User: The target is a MaoC-like domain-containing protein from the TACK group of archaea. Its site offers a strand edge with backbone groups to pair, beside a surface that mixes greasy and charged side chains. How does a 74-residue minibinder satisfy both?

Target: MSSNKAPPLTFDDFEIGMKFISPRITVTDAHIVLFAGLSGDFNPLHVDDVFAKKTVFGSRIAHGLLTITLLSGHMGMLVAGTAIAFLEMYTKFLKPVRVGDTIYGEAEVIDKRPVEKYNGGIVTIKSLIKNQNNEVLVESESKLLVSRVRIY

Starting binder: SVRIRIDDDGHLEIRIRFDYVDVDGDDPDADPPSDAAQLRAILLAHRAAFSVAPALGPGEEVEFTLDELDSMFS

This is the structural model for those sequences.
């Protein structure tokens, strides 16, 4: 269930058990090429169809981080104005992502604790990235320091 | 710190911790990294992880400091 408050969300707006669902995004060749340029990661698994066809994957696959990159903007906009710091990122890669897959994220607040020095606290968010068949591709957990007030 | 691990089922795990925020009061002089430095660390950690993963067996891990990670791609 999404929050009813308009962004940005403050630390006090987050509740354990609160859930967010991202829009669905189809992964395209353009996403992969742009991410290769952004990341500097031109591994032929991602950018060379002739090479990738010969691998166990049978086709080009997206960079592991691409899925998180495409979906992280949704959460980022929820705290645009209250996010103080990004503290920790955990990811676990379960299945490859191919051109044509449609992905979406399900996130849940699993912990929050105040940090009064920062007039805010740490919000821990667990996320699953799923494909069009609802298979989990990536598990993620992030810790974000969030202000009780808008700071920008 | 960056920890790269292969779990018992063969899945790649990556954990990146940014210790610049003194949330427990242990380092009152901690400076936050710039947003660009954080992004760079995340990108390099994932490049390093997929590079080292083939050499790791189930349950094995490697750990880098953020400085060590940065030196790998300098």
């Amino acid at each position: 269930m999404s929050s009813n408050k308009a962004p940005p969300l403050t630390f006090d707006d987050f509740e354990i058990g609160m859930k967010f669902i991202s829009p669905r995004i189809t992964v395209t060749d353009a996403h992969i090429v742009l991410f290769a340029g952004l990341s500097g990661d031109f591994n032929p698994l991602h950018v060379d169809d002739v090479f990738a066809k010969k691998t166990v994957f049978g086709s080009r696959i997206a960079h592991g981080l691409l899925t998180i990159t495409l979906l992280s903007g949704h959460m980022g906009m929820l705290v645009a104005g209250t996010a103080i710091a990004f503290l920790e990122m955990y990811t676990k890669f379960l299945k490859p992502v191919r051109v044509g897959d449609t992905i979406y994220g399900e996130a849940e607040v699993i912990d929050k604790r105040p940090v009064e020095k920062y007039n805010g606290g740490i919000v821990t968010i667990k996320s699953l990235i799923k494909n069009q068949n609802n298979e989990v591709l990536v598990e993620s957990e992030s810790k974000l320091l969030v202000s009780r007030v808008r700071i920008y | 710190s960056v920890r790269i691990r292969i779990d018992d089922d063969g899945h790649l795990e990556i954990r990146i911790r940014f210790d610049y925020v003194d949330v427990d009061g242990d380092d009152p002089d901690a400076d936050p990294p710039s947003d660009a430095a954080q992004l760079r660390a995340i990108l390099l950690a994932h490049r390093a992880a997929f590079s080292v993963a083939p050499a790791l067996g189930p349950g094995e891990e490697v750990e880098f400091t953020l400085d060590e990670l940065d030196s790998m791609f300098s």

Expert: It starts by pairing its second strand with target L87 through F93, laying its helix alongside and reaching a loop toward target K117. All structures and binding effects discussed here are computational predictions, not measurements. Each round changes the template, the best design so far.

User: Round 1 makes L12I in the second strand, and Q38S, H46Y and F50W in the helix. What happens?

Expert: The design ranks worse, so the template stays. Binder Y46 gains a hydrogen bond to target T91, but W50 loses the old ring's contact with target G64 and F93. Binder I12 stops packing against target F93, and S38 drops the hydrogen bond to target F86's backbone. These losses may outweigh the gain.

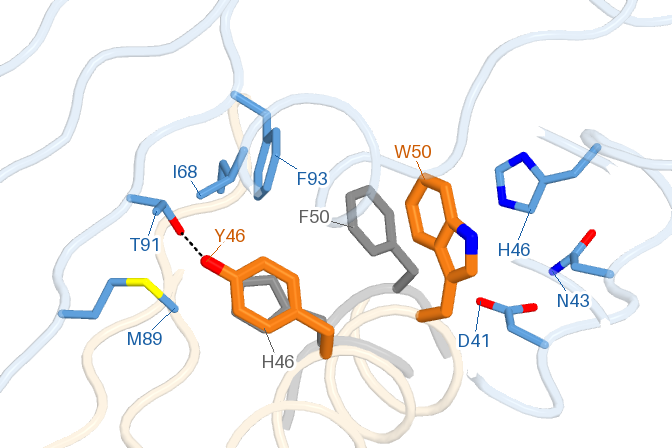
H46Y and F50W near target D41, T91 and F93, with old side chains gray, new ones orange and target residues blue. Only one of the repeated predictions is pictured each time, with dashes for its possible hydrogen bonds; the discussion ignores those that don't recur across predictions.

User: What about E13A in the strand with R47E in the helix?

Expert: Predicted affinity decreases, and neither is kept. Alanine still touches target Y90 and K92 but cannot supply glutamate's hydrogen bond or salt bridge. Binder R47 lay against target D41, whereas E47 makes no lasting contact, perhaps because like charges repel.

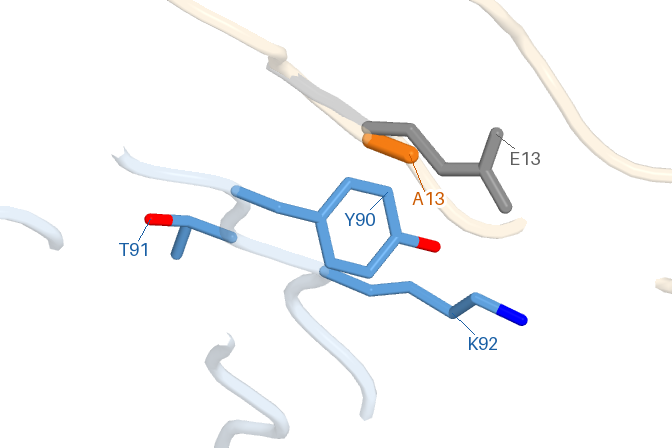
E13A beside target Y90, T91 and K92.

User: And P28E in the loop with S51D in the helix?

Expert: The ranking is about the same, and the template stands. Binder P28 only grazed target K117, and neither new acid finds a steady partner, so both positions seem peripheral.

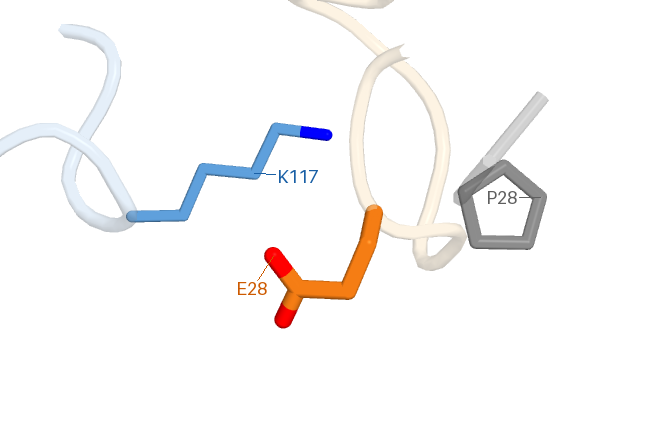
P28E near target K117.

User: Round 4 pairs V21L in the loop with F50S. How does it fare?

Expert: It is more likely to bind, by the model, and becomes the template. Local packing doesn't explain this: binder L21 trades valine's contact with target L87 and Y118 for glancing touches, and S50 gives up target G64 and F93, just brushing D41. However, binder D22 and G25 gain backbone hydrogen bonds to target K117. Those also appeared in round 3 without benefit, so the cause stays uncertain.

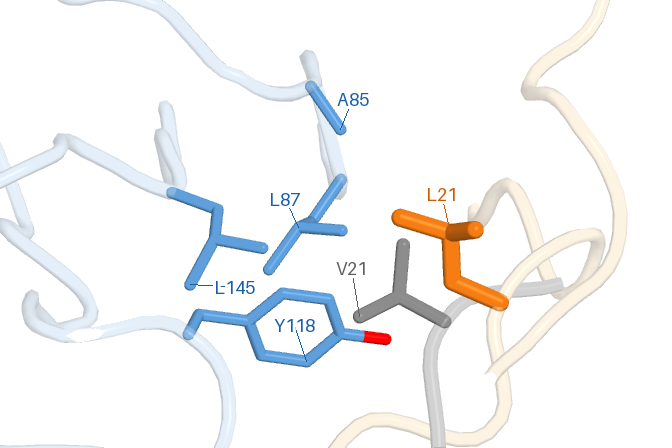
V21L among target A85, L87, Y118 and L145.

User: What do E13Y, R15H and F18M along the strand do, together with Q38E?

Expert: Predicted affinity falls sharply, so all are discarded. The salt bridges from binder position 13 to target K92 and from 15 to target E88 become hydrogen bonds, and Y13 loses target Y90. Binder M18 preserves the old contacts, while E38 rests against target F86 without bonding to its backbone. Binder I42 also loses its hold on target L65, F86 and M89, suggesting a displaced helix.

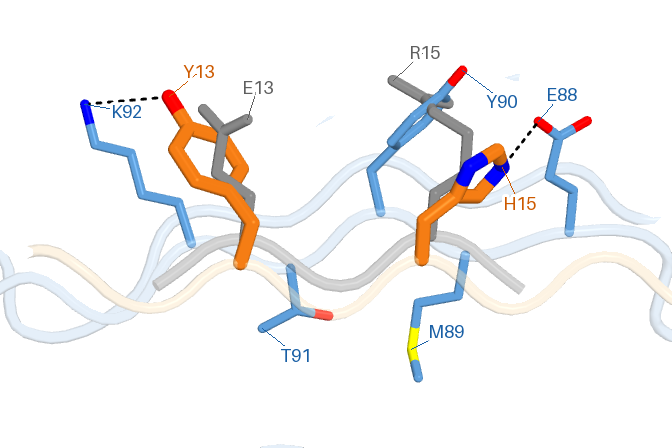
E13Y and R15H facing target E88, Y90 and K92.

User: Suppose the helix takes Q38N and R47E?

Expert: That is expected to reduce affinity, and the template is unchanged. Binder N38, a carbon shorter than glutamine, no longer bonds to target F86's backbone. Binder E47 again loses target D41, consistent with an acid being unwelcome beside another acid.

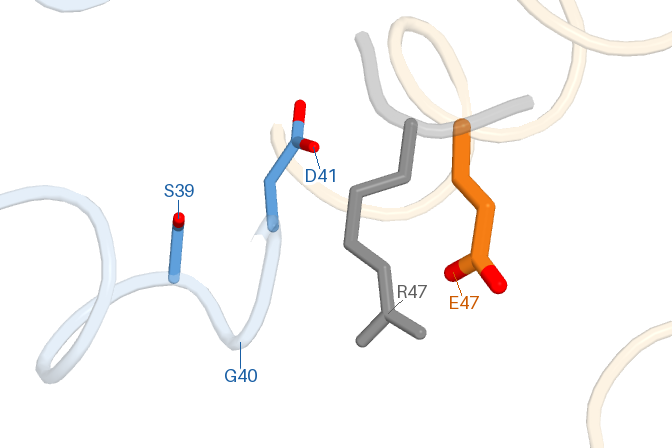
R47E near target S39, G40 and D41.

User: Round 7 combines I14S, I16K, V23A and L43M. What is the result?

Expert: It ranks far worse and is dropped. Binder S14 and K16 keep the strand's backbone pairing, but serine exchanges packing on target F93 for a hydrogen bond to T91. Binder A23 is too small to cover target L87, V115 and I122, and the loop loses bonds to target R113 and K117. Binder M43 retains target F35 and S39 but loses L65. Reduced hydrophobic burial is a plausible common cause.

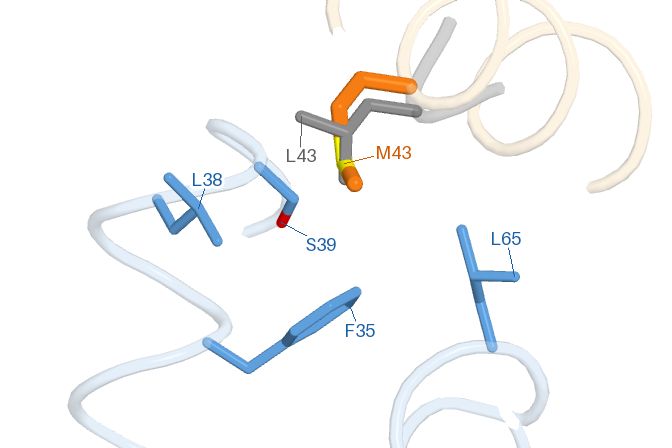
L43M with target F35, L38, S39 and L65.

User: How about I16Y with H46F?

Expert: By the model, this pair is less likely to bind, and it is set aside. Binder Y16 makes only the existing backbone bond to target M89. Binder F46 adds target I68 and M89 to histidine's contacts, but binder I42 loses M89 and binder Q38 loses its hydrogen bond. A larger ring may crowd its neighbours.

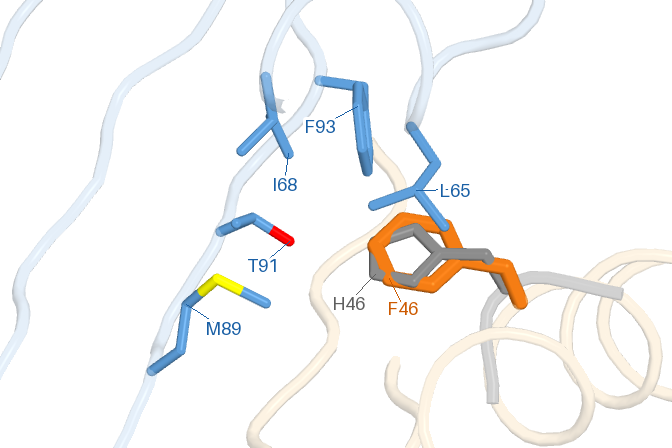
H46F among target L65, I68, M89 and F93.

User: Next come E13L and R17I in the strand, with V23I and D29T in the loop.

Expert: Predicted affinity goes down, so the template holds. Binder L13 and I17 still touch their partners but cannot form the salt bridges to target K92 and E88. Binder I23 swaps target I122 for Y118, and T29 loses aspartate's bonds to target K117 and Y118. Lost charge pairing may contribute, though no change is isolated.

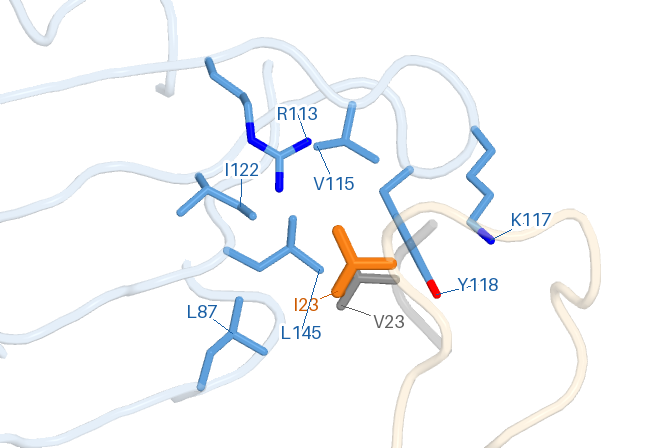
V23I near target L87, V115, Y118 and I122.

User: What follows from R15M and H46Q, plus D9E and P33F in loops?

Expert: The set is expected to enhance affinity, and all four enter the template. Binder H46 packed against target L65 and F93. Binder Q46 instead nestles among target F35, S39, D41, H63 and L65, hydrogen bonding to D41 and the backbones of G64 and L65. An amide can both donate and accept, which seems to suit this polar recess. Binder M15 keeps its packing on target E88 and Y90 without the salt bridge, while E9 and F33 make no steady contact. Glutamine is the likeliest contributor, but was not tried alone.

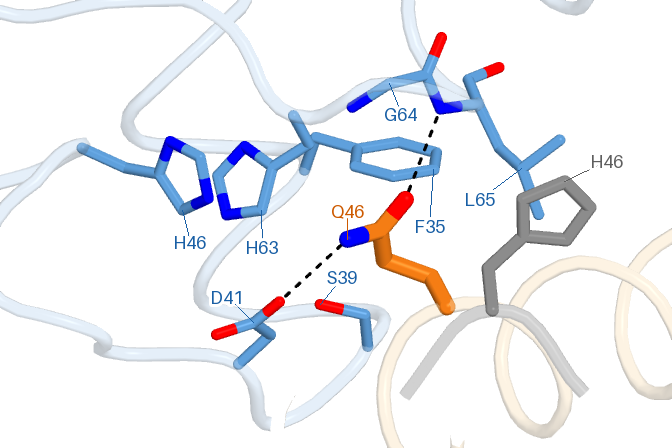
H46Q among target D41, H63, G64 and L65.

User: Round 11 brings D7N in the first strand, D22N, I42V and R47A. Where does that land?

Expert: It ranks worse, and nothing carries forward. Neutral binder N7 loses the salt bridge to target K92, while N22 retains its backbone bond to target K117. Smaller binder V42 holds target L65 but not M89, and A47 loses arginine's contact with target G40.

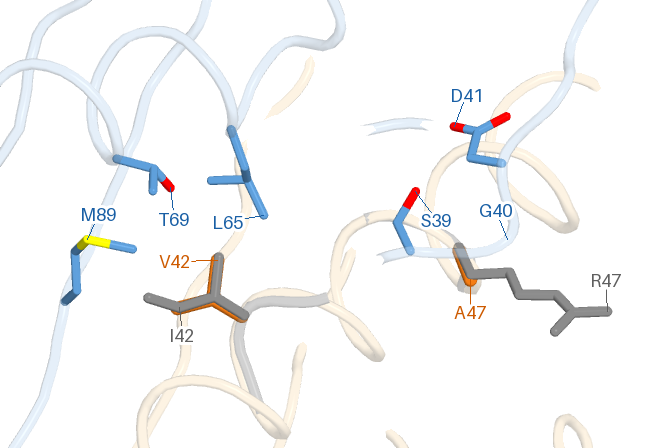
I42V and R47A near target G40, L65 and M89.

User: What if M15R restores the arginine, alongside Y20F in the loop?

Expert: Predicted affinity is essentially unchanged, so the template keeps M15 and Y20. Binder R15 regains the salt bridge to target E88, and neither ring at binder position 20 makes steady contact. That bridge appears optional, perhaps because water competes for exposed charges.

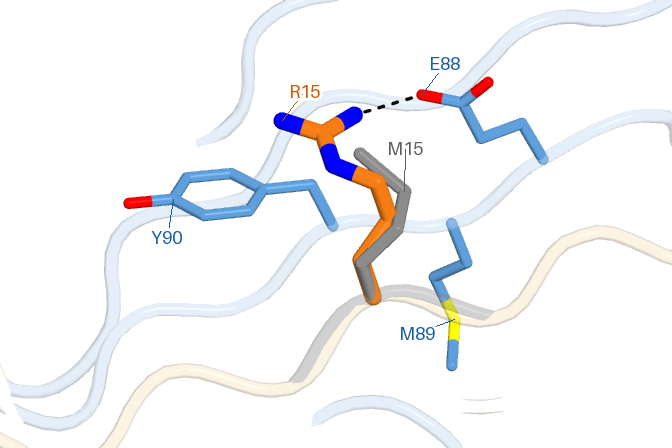
M15R beside target E88, M89 and Y90.

User: And D7F, L12I, D27L and L39G?

Expert: The design is much less likely to bind, by the model, and is discarded. Binder F7 replaces the salt bridge to target K92 with packing on K92 and L94. Binder I12 keeps its contacts, and L27 gains target Y118. Binder position 39 has no steady target contact, but glycine could destabilize the helix, a cost these contacts would not reveal.

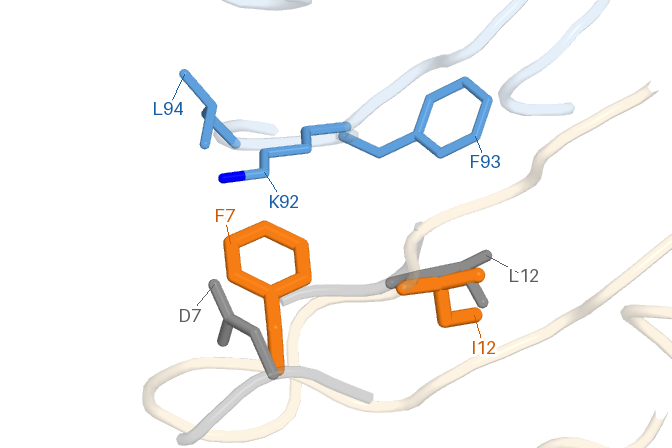
L12I and D7F near target K92, F93 and L94.

User: Round 14 stays in the loop, with Y20F and D29E. What changes?

Expert: It ranks about level with the template, which stays. Binder E29 loses aspartate's salt bridge to target K117 and hydrogen bond to Y118, and F20 remains unengaged. Those bonds therefore look dispensable.

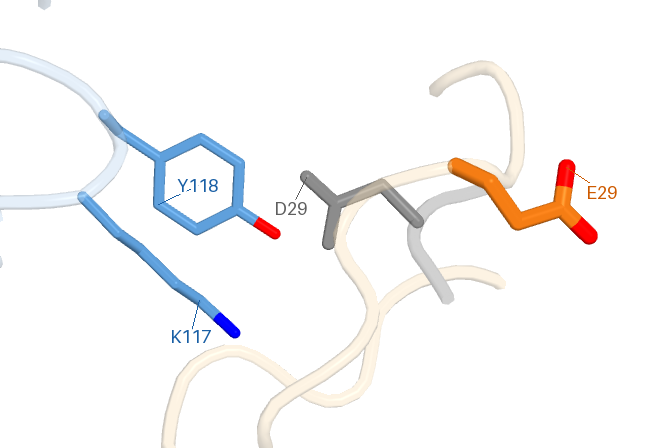
D29E near target K117 and Y118.

User: What does I14K with I42V do?

Expert: It is expected to reduce affinity greatly, and is not adopted. Binder K14 keeps isoleucine's contacts with target L65, T91 and F93, but puts a charge in greasy surroundings, probably at a high cost in lost hydration. Binder V42 again misses target M89. Round 11 included V42 with a smaller decline, which casts suspicion on the lysine.

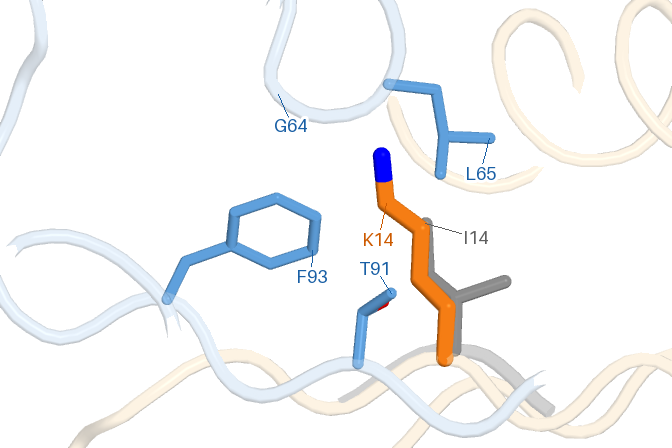
I14K among target L65, T91 and F93.

User: Then I14Q, with L39T in the helix?

Expert: Predicted affinity decreases, leaving the template in place. Binder Q14 still pairs with target T91's backbone but loses L65 and F93, while binder T39 makes no steady contact. Serine, lysine and glutamine at binder position 14 all accompany declines, suggesting a need for a hydrophobic side chain.

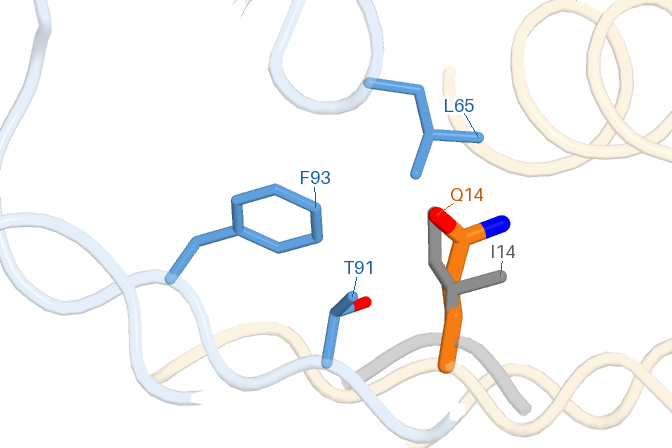
I14Q beside target L65, T91 and F93.

User: And I16N with D29I?

Expert: This ranks worse and is not kept. Binder I29 touches target Y118 but loses the polar bonds, which round 14 suggested were expendable. Binder N16 retains the backbone bond to target M89, so contacts explain little. Isoleucine there may support the binder's own core.

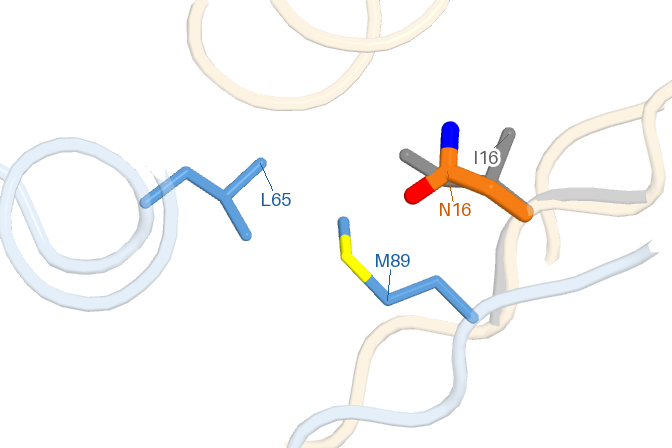
I16N near target L65 and M89.

User: Which design is best overall?

Expert: The template from round 10, carrying D9E, R15M, V21L, P33F, H46Q and F50S. It ranks far better than the start, and its interface is predicted with confidence.

Final binder: SVRIRIDDEGHLEIMIRFDYLDVDGDDPDADPFSDAAQLRAILLAQRAASSVAPALGPGEEVEFTLDELDSMFS

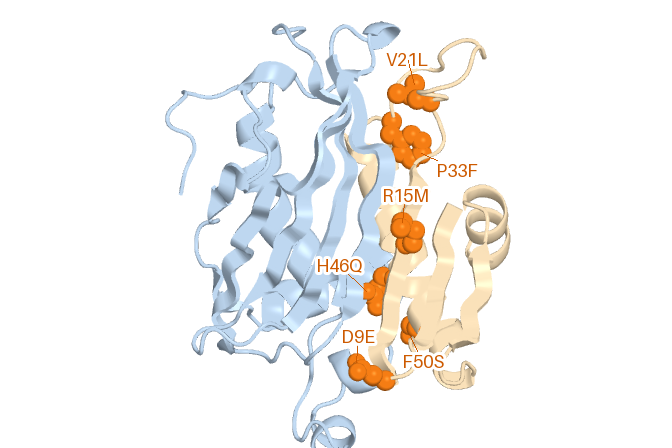
The final complex, with the target pale blue, the binder pale orange and side chains that differ from the start as orange spheres.

User: So what does this target want from a binder?

Expert: The predictions favor a strand pairing binder L12, I14, I16 and F18 with the backbones of target F93, T91, M89 and L87. They favor hydrophobic binder side chains: I14 against target L65 and F93, I42 against L65 and M89, L43 against F35, and V23 against L87, V115 and I122. Near target D41, they favor small or polar groups, with binder Q46 and S50 supplying hydrogen bonds.

Binder D7, E13, R17 and R47 look worth retaining, whereas position 15 takes methionine or arginine, and 29 either acid. The designs predicted to bind less well warn against polar residues at binder 14, replacing I16, shrinking 23 or 42, larger rings at 46 and an acid at 47. Because the changes came in groups, each preference remains an inference.